# An antibody Fv against a Methanothrix helix-turn-helix domain protein

Target, a helix-turn-helix domain protein from Methanothrix: MSSDKKAETRWWDGAVGHRYALEVLQHPLRRRMLILIANGIKETDQIAMKLGLAAPLAEYHLQMLEKALVIEQAEGGWGITPTGELYLEHVEAKR

Starting Fv, with VH and VL each numbered sequentially: VH: QVQLQQSGPELVKPGASVKISCKASGYDITLRQMSWVKQRPGEGPEWIGRIFVLLDDTSSTGKFKDKATLTADKSSNTAYIHLSSLTSEDSAVYFCARQGSDLRFLYWGQGTTLTVSS VL: DIQMTQSPASLSASVGEAVTITCRLSENVNSDLAWYQQKQGKSPQLLVYRASTLAEGVPSRFSGSGSGTQFSLKINSLQPEDFGTYYCQHTSKYPFTFGGGTKLEIK

Predicted starting complex, target first:
């Protein structure tokens, strides 16, 4: 099989996907980014500014959040997904 | 479930100050911005301002800049509005309301009636 | 501040009729417009957000429409429980101002 064959989206696979999102959201910076996006601060440059990050570092963390399916590209920048809403309300409340 | 419980009614004299609380349950107040709304009898709601507890950031209308101070206490999961130099114009019901993802105000406190009486 | 003009200021209608309430704004807010119902002595209750999305549990006889600077709330087949005051609110930018209200009385 070629190395280009896309594996099944294993981080989409039920329990594996859930664990991956929880791992990504253990990073305090990524949790703060998710909160900002959920509150309408959607543009990468604005997120970077509010968190005191260089733009490449903000983009790196945002891409990890996107890969975890808690945010997505949307009109006007980033948007929180239904999955992201669930983790925000439940994961943060349980910490 | 998400609930916002406000402090009870206040009867105060002109010139005094008052602090109204809004205790949140069912979520952490750092997750969502909280708005405060004033409503005088027979009038529409009037947006006072909001606090984003995560960033310790507030904004309010110019009308309320010197009248209202918005604060929060993360450890008690409670937002506050402090109203100063009270006059009869400040007599109203004051609401807290949580701003949702689409900036919808789905969750409201029950309201706190403030009466400023000479 | 974005100025909001709600009309009519008051309205009487019979059970079973349809009514339409309008909200005009001084600036384009795209679809960042919400509608609330308020009963005497209660907090406002969300009916519609993003101009046309019905909040959870709101009866389908309510509908919102519009974009930009003009929006409408329609109530088809009025029920006795629909009396009260209705408010629009924009959330495009601070301050998030409200309309002056429409008092709906059932004949």
């Amino acid at each position: 099989m070629s190395s280009d064959k896309k594996a099944e989206t294993r981080w989409w696979d039920g329990a594996v996907g859930h664990r991956y999102a929880l791992e990504v959201l253990q990073h305090p910076l990524r949790r703060r980014m998710l909160i900002l996006i959920a509150n309408g601060i959607k543009e990468t440059d604005q997120i970077a500014m509010k968190l005191g990050l260089a733009a490449p570092l903000a983009e790196y963390h945002l891409q990890m959040l996107e890969k975890a399916l808690v945010i997505e590209q949307a009109e006007g920048g980033w948007g929180i997904t239904p999955t992201g809403e669930l983790y925000l309300e439940h994961v943060e409340a349980k910490r | 479930q998400v609930q916002l419980q406000q402090s009870g009614p206040e009867l105060v004299k002109p010139g005094a100050s008052v602090k109204i609380s809004c205790k949140a349950s069912g979520y952490d107040i750092t997750l969502r911005q909280m708005s405060w709304v004033k409503q005088r009898p027979g009038e529409g709601p009037e947006w006072i301002g909001r606090i984003f507890v995560l960033l310790d950031d507030t904004s309010s209308t110019g009308k309320f800049k010197d009248k209202a101070t918005l604060t929060a206490d993360k450890s008690s999961n409670t937002a506050y509005i402090h109203l100063s130099s009270l006059t009869s114009e400040d007599s109203a019901v004051y609401f807290c309301a949580r701003q949702g993802s689409d900036l919808r105000f789905l969750y409201w406190g029950q309201g706190t009636t403030l009466t400023v009486s000479s | 501040d974005i100025q909001m003009t709600q009309s009519p200021a008051s309205l009487s209608a019979s059970v079973g009729e349809a009514v339409t309430i309008t909200c005009r704004l001084s600036e384009n807010v795209n679809s960042d417009l919400a509608w609330y119902q308020q009963k005497q002595g209660k907090s406002p209750q969300l009916l519609v957000y993003r101009a046309s999305t019905l909040a959870e549990g709101v009866p389908s006889r309510f509908s919102g429409s519009g974009s930009g600077t003009q929006f409408s709330l329609k109530i088809n087949s009025l029920q006795p429980e629909d009396f009260g005051t209705y408010y629009c609110q924009h959330t495009s930018k601070y301050p998030f101002t409200f309309g002056g209200g429409t008092k709906l009385e059932i004949k």

All structures and changes in binding described here were computed, and none was checked by measurement.

## CDR-H1 and CDR-H2 along the Arg32–Asn39 helix

The first variant was VH Gln33Ser. The glutamine had packed against target Asn39 and hydrogen-bonded with it, through main-chain as well as side-chain atoms. The variant ranked worse and could not be placed reliably on the target. Serine was probably too short to preserve that close fit.

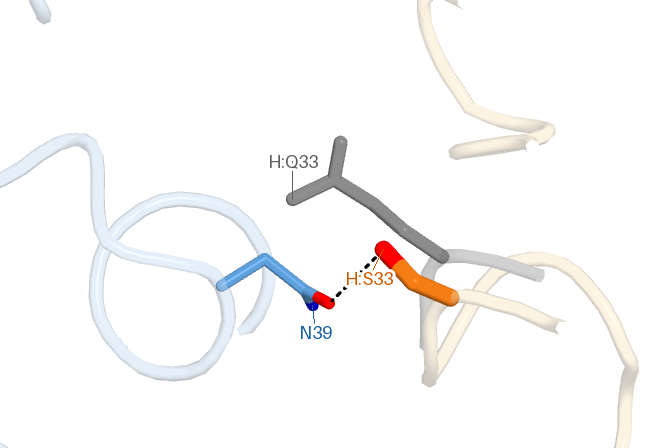
VH Gln33Ser beside target Asn39, with the old side chain gray, the new one orange and the target's residues blue. Throughout, dashed lines are the polar contacts of just the one model drawn; a bond that most other predictions lack is treated as absent in the text.

In VH Leu54Tyr + Leu55His, the first leucine had rested on target Arg32 and Ile35, the second on Leu36. The pair was predicted to be deleterious. No trustworthy pose emerged, but polar rings may have suited this largely aliphatic surface poorly.

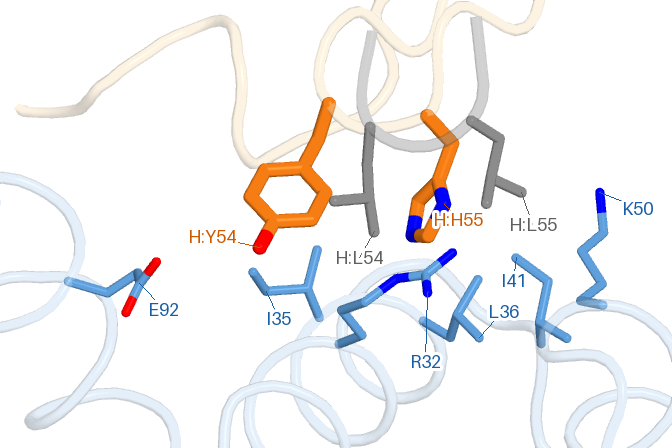
VH Leu54Tyr + Leu55His with target Arg32, Ile35, Leu36, Ile41, Lys50 and Glu92.

VH Leu31Ile + Leu54Phe changed Leu54 again, along with a leucine that lay against target Ile35, Leu88 and Glu92 and made a backbone hydrogen bond to Asn39. This variant ranked better and became the parent. Ile31 kept those contacts except Glu92, while Phe54 extended to target Leu36. A better hydrophobic fit was plausible, though neither substitution could be credited alone.

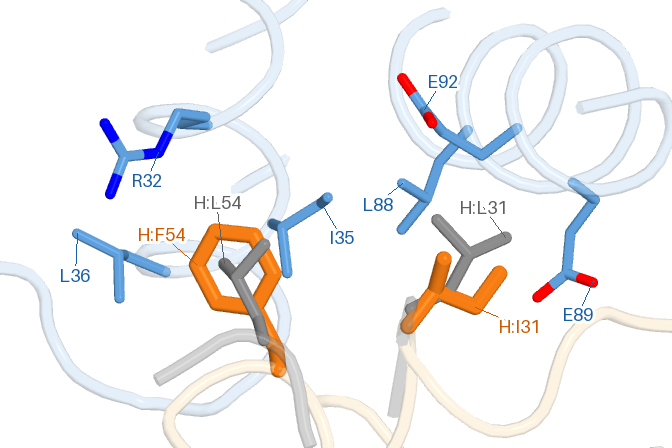
VH Leu31Ile + Leu54Phe with target Arg32, Ile35, Leu36, Leu88, Glu89 and Glu92.

VH Tyr27Asp + Phe52Arg replaced a tyrosine that grazed target Ala93 and a phenylalanine seated on Ile35 and Asn39. Predicted affinity was far lower, and the binding mode became uncertain. Putting a charge against Ile35 was a likely cost, although losing Tyr27 might also have unsettled CDR-H1.

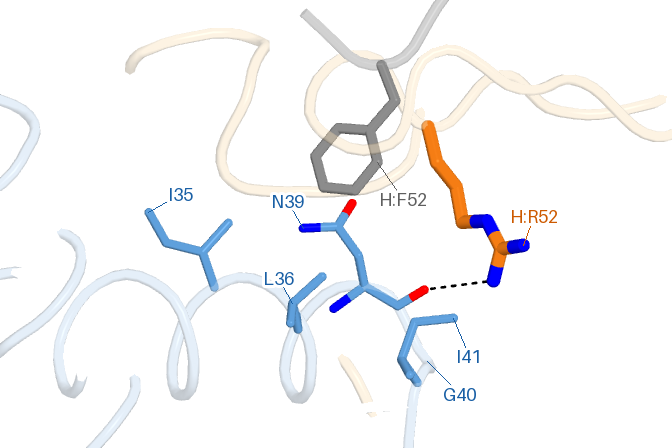
VH Phe52Arg with target Ile35, Leu36, Asn39, Gly40 and Ile41.

VH Gly26Val altered a residue with no persistent target contact. It was predicted to be neutral and was not kept. The valine only brushed target Ala93, apparently too lightly to matter.

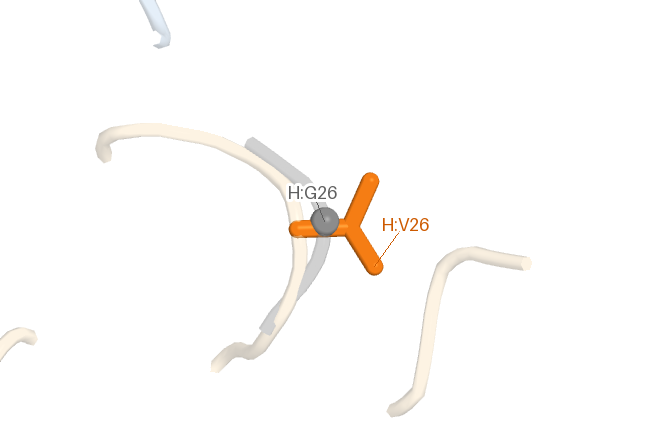
VH Gly26Val, with no target residue near enough to be drawn.

Next came VH Ile31Gly + Leu55Ile, at residues that packed against target Ile35 and Leu88, and against Leu36, respectively. The result was inferior by the score. Gly31 retained only the backbone bond to Asn39, and Ile55 merely skimmed target Leu36, Ile41 and Lys50. VH Arg32 lost its bond to the target Ala38 backbone, and both it and VH Arg98 lost salt bridges to Glu89. Reduced packing seemed to have loosened the neighboring polar contacts.

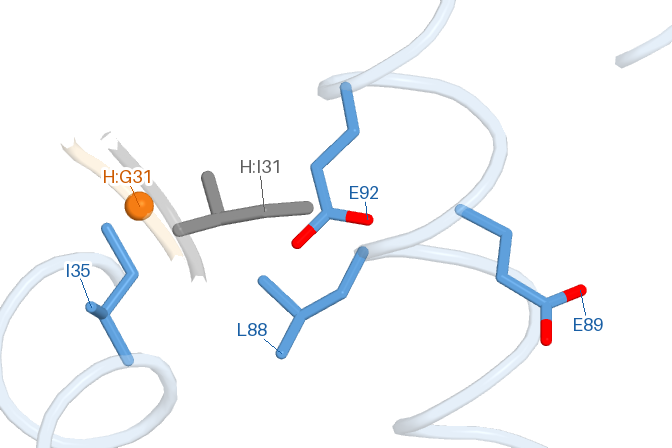
VH Ile31Gly with target Ile35, Leu88, Glu89 and Glu92.

## CDR-H2, CDR-H3 and the adjoining VL surface

In VH Phe54Tyr + Ser101Val, the phenylalanine had covered target Arg32, Ile35 and Leu36, and the serine had hydrogen-bonded to Glu85 and the Ala38 backbone. The variant ranked far worse. Tyr54 no longer reached Leu36, and Val101 packed on target Ile80 and Glu85 without either hydrogen bond. A branched hydrocarbon pressed against a carboxylate could have contributed to the loss.

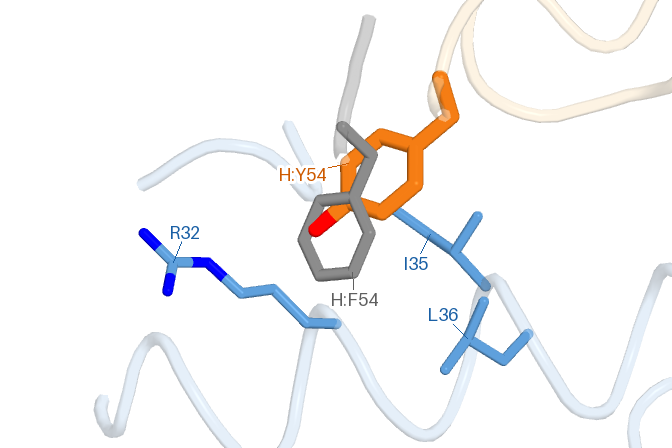
VH Phe54Tyr with target Arg32, Ile35 and Leu36.

VH Asp57Glu lengthened a side chain that had no stable partner on the target. It was predicted to be beneficial and was carried forward. Glu57 formed a salt bridge with target Lys50, the extra methylene presumably bringing the same charge within reach.

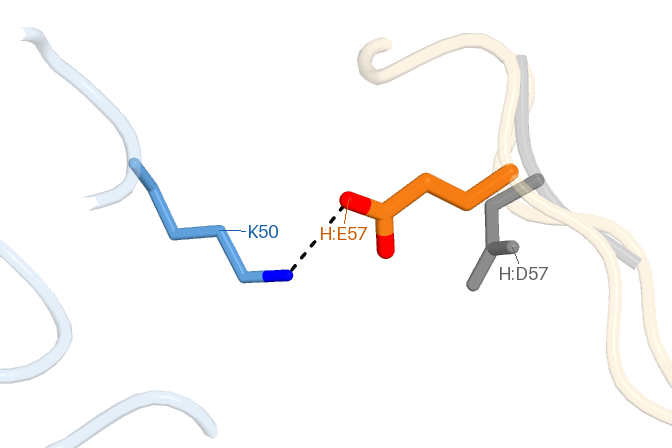
VH Asp57Glu with target Lys50.

VH Gly100Ala + VL Asp32Tyr involved a glycine just touching target Ala38 and an aspartate without lasting contact. The combination ranked worse than the parent. Ala100 remained marginal, VL Tyr32 grazed target Lys42, and VH Ile31 traded target Ala93 for Glu92. These small shifts offered no clear explanation.

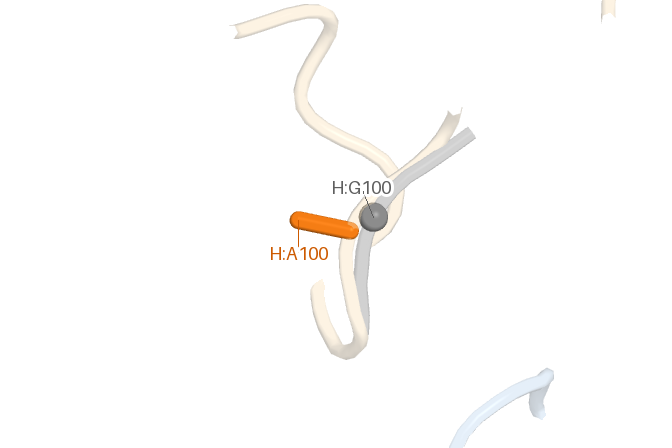
VH Gly100Ala, with no target residue within drawing range.

VH Gly100Ala + Arg104Ser paired the same substitution beside target Ala38 with one at an arginine that did not steadily engage the target. This variant was superior by the score and became the parent. Neither position gained contacts, but VH Leu103 now packed against target Asn39, suggesting an indirect effect on the shape of CDR-H3. Ala100 was evidently compatible with a gain, which cast suspicion on VL Tyr32 in the preceding variant.

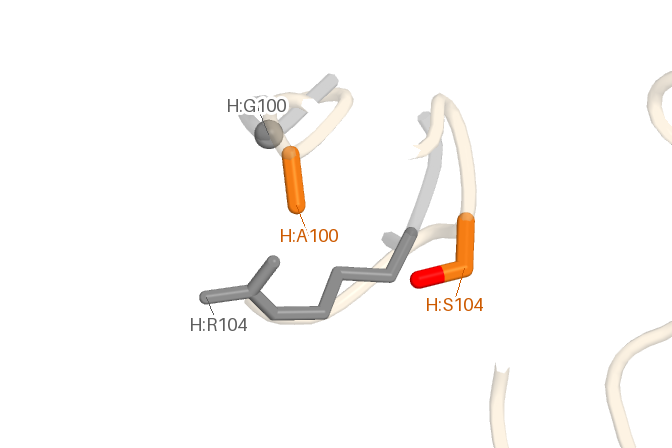
VH Gly100Ala + Arg104Ser, with no target residue close enough to show.

VH Phe54Tyr was then made alone, adding a hydroxyl to the ring that lay across target Arg32, Ile35 and Leu36. Predicted affinity was lower. The tyrosine kept Arg32 and Ile35 but left Leu36. Its hydroxyl found no hydrogen-bond partner on the target and was probably costly to accommodate on a nonpolar patch.

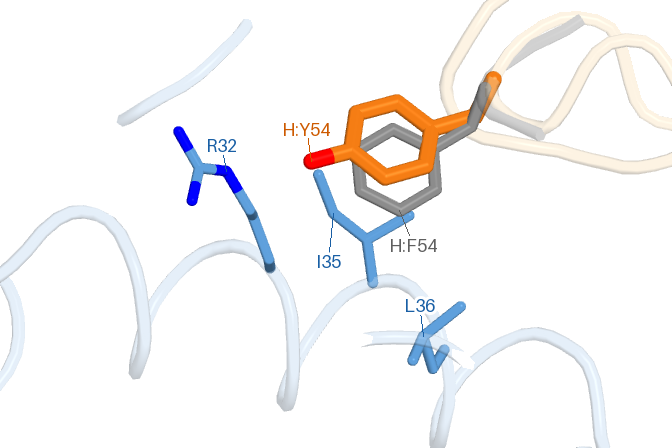
VH Phe54Tyr beside target Arg32, Ile35 and Leu36.

## CDR-H1 and CDR-H3 around Ala38 and the Glu85–Ala93 helix

VH Ile31Lys + Ser101Tyr replaced the isoleucine between target Ile35 and Leu88 and the serine bonded to Ala38 and Glu85. The pair was predicted to be strongly deleterious. Lys31 gave up packing on Leu88 for hydrogen bonds to the backbone of target Leu88 and Val91. Tyr101 lay on Ala38 and Ile80 without the serine's bonds, and VH Arg32 lost its bond to Ala38. The new contacts apparently could not offset a charge in a hydrophobic site, crowding near Ala38, or both.

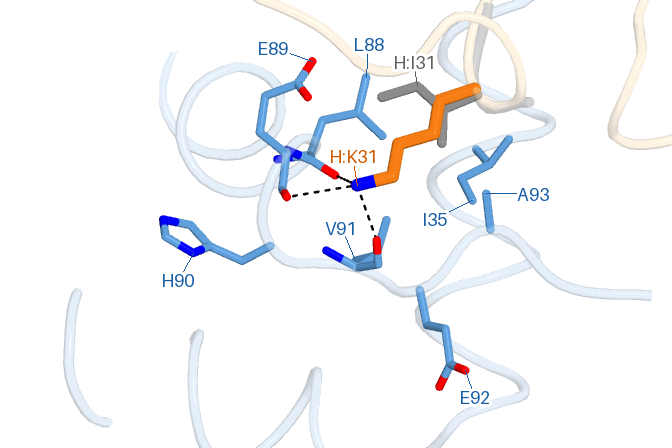
VH Ile31Lys with target Ile35 and the stretch from Leu88 to Ala93.

VH Ile29Val shortened a residue with no consistent target contact. It ranked about level with the parent, which was retained. The pose shifted, but the valine also stayed clear of the target, consistent with a position outside the binding surface.

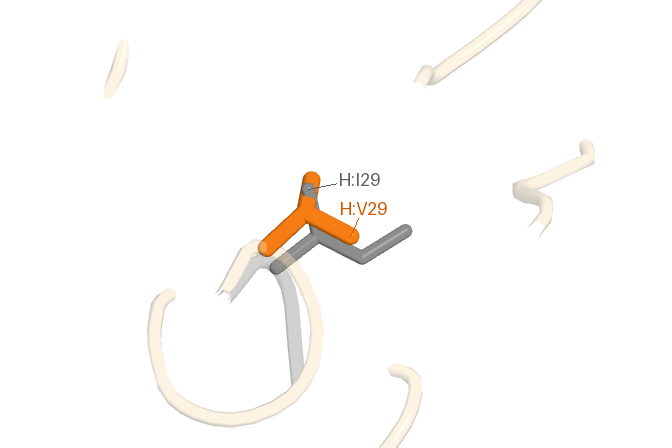
VH Ile29Val, with no target residue near enough to appear.

In VH Arg32Trp + Ser101Ala, both original residues had bonded to the target Ala38 backbone and to Glu85, the arginine through a salt bridge. Predicted affinity was essentially unchanged, and the parent stood. Trp32 packed against target Ala38, Leu88 and Glu89, while Ala101 lightly touched Ala38, Ile80 and Glu85. The indole's packing may have compensated for the lost polar bonds. Small size at VH 101 thus seemed more important than the hydroxyl.

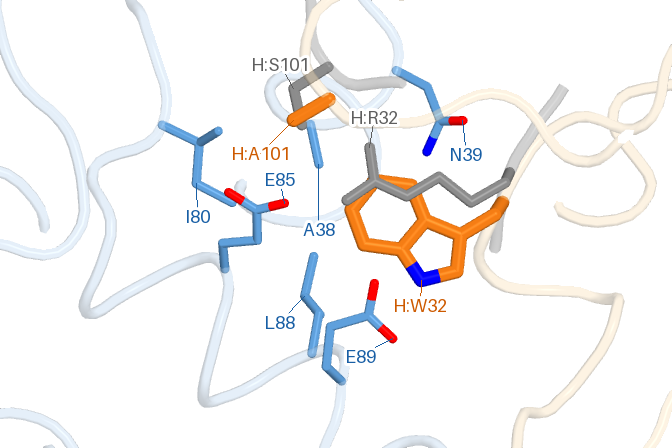
VH Arg32Trp + Ser101Ala with target Ala38, Asn39, Ile80, Glu85, Leu88 and Glu89.

## The loop tips and the edges of the site

VH Leu103Gly + VL Asp32Tyr removed a leucine resting on target Asn39 and Gly40 and again changed the unengaged VL aspartate. It was inferior by the score. VL Tyr32 hydrogen-bonded to target Lys42 and VL Arg50 gained a salt bridge with Glu75, but Gly103 lost touch with the target and VH Ser101 lost its bond to Ala38. The peripheral gains probably failed to make up for a looser CDR-H3, though the tyrosine may have carried its own cost.

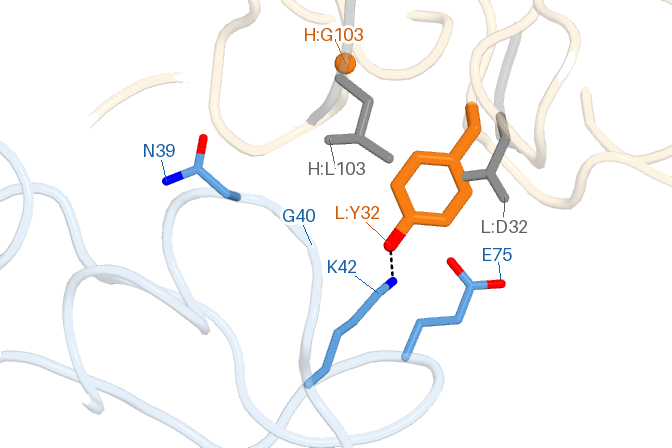
VH Leu103Gly + VL Asp32Tyr with target Asn39, Gly40, Lys42 and Glu75.

VH Asp28Asn neutralized a residue that had made only glancing contact with target Glu92 and Ala93. The variant ranked better and became the parent. Asn28 made a backbone-to-backbone hydrogen bond with Ala93 and also bonded to the backbone of target Arg95. Removing a negative charge near Glu92 likely let the loop settle against the end of this helix.

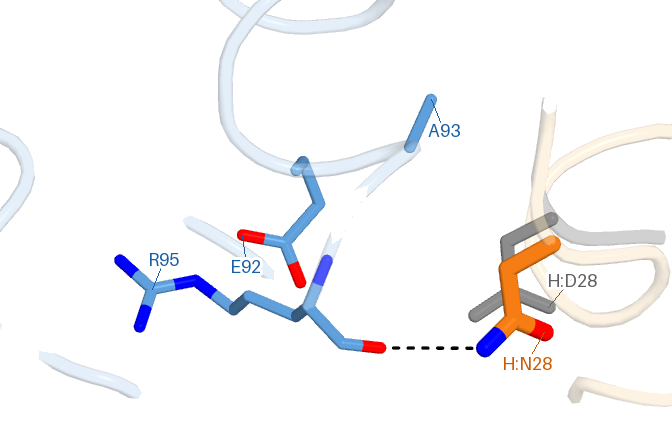
VH Asp28Asn with target Glu92, Ala93 and Arg95.

VH Phe54Tyr + Leu103Tyr changed the ring on target Arg32, Ile35 and Leu36 together with the leucine on Asn39. Predicted affinity was much lower. Tyr103 only skirted Asn39 and Gly40, perhaps being too large to sit as leucine had. Tyr54 kept Leu36 this time, so its recurring association with poorer ranks fitted an unfavorable hydroxyl better than it fitted loss of that contact.

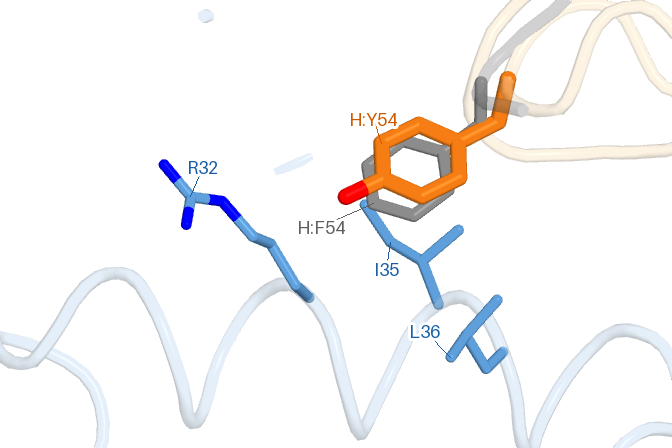
VH Phe54Tyr against target Arg32, Ile35 and Leu36.

VH Phe54Leu restored the starting residue over target Arg32, Ile35 and Leu36. It was predicted to be neutral and was not adopted. Leu54 touched Arg32 and Ile35 without reaching Leu36, and VH Ser101 stopped packing on target Ala38. The ring was therefore dispensable in this parent, hinting that Ile31 may have supplied the earlier joint gain.

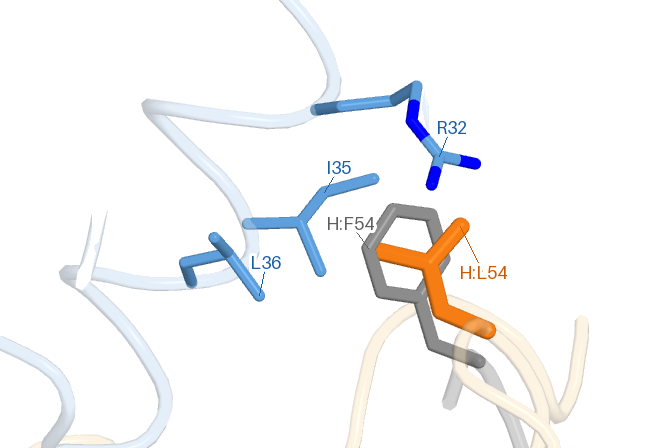
VH Phe54Leu with target Arg32, Ile35 and Leu36.

## The complex and the target's preferences

The best design carried VH Asp28Asn + Leu31Ile + Leu54Phe + Asp57Glu + Gly100Ala + Arg104Ser, with VL unchanged. It ranked far better than the starting Fv, and its interface was modelled with confidence.

Final sequence: VH: QVQLQQSGPELVKPGASVKISCKASGYNITIRQMSWVKQRPGEGPEWIGRIFVFLDETSSTGKFKDKATLTADKSSNTAYIHLSSLTSEDSAVYFCARQASDLSFLYWGQGTTLTVSS VL: DIQMTQSPASLSASVGEAVTITCRLSENVNSDLAWYQQKQGKSPQLLVYRASTLAEGVPSRFSGSGSGTQFSLKINSLQPEDFGTYYCQHTSKYPFTFGGGTKLEIK

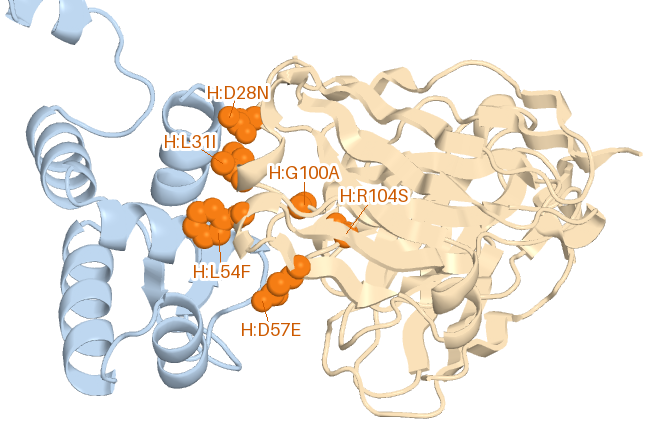
The whole final complex, with the target pale blue, the binder pale orange and the side chains that differ from the start as orange spheres.

The predictions favored a hydrophobic core built by VH: isoleucine at 31 against target Leu88, with Phe52, phenylalanine or leucine at 54, and Leu55 covering the Ile35–Leu36 patch. Target Asn39 was enclosed by the VH Ile31 backbone, Gln33, Phe52 and Leu103.

Around this core, the models favored glutamate at VH 57 to reach target Lys50 and neutral asparagine at VH 28 beside the Ala93 and Arg95 backbone. VH Arg32 and Arg98 complemented the acidic Glu85–Glu89 patch, although tryptophan at 32 was tolerated alongside Ala101. VH 101 appeared to need a small side chain, and Ala100 with Ser104 helped as a pair.

The clearest substitutions to avoid were serine at VH 33 and tyrosine at VH 54, each predicted to be deleterious alone. Evidence from paired substitutions also argued against glycine or lysine at VH 31, arginine at 52, histidine or isoleucine at 55, valine or tyrosine at 101, glycine or tyrosine at 103, and tyrosine at VL 32.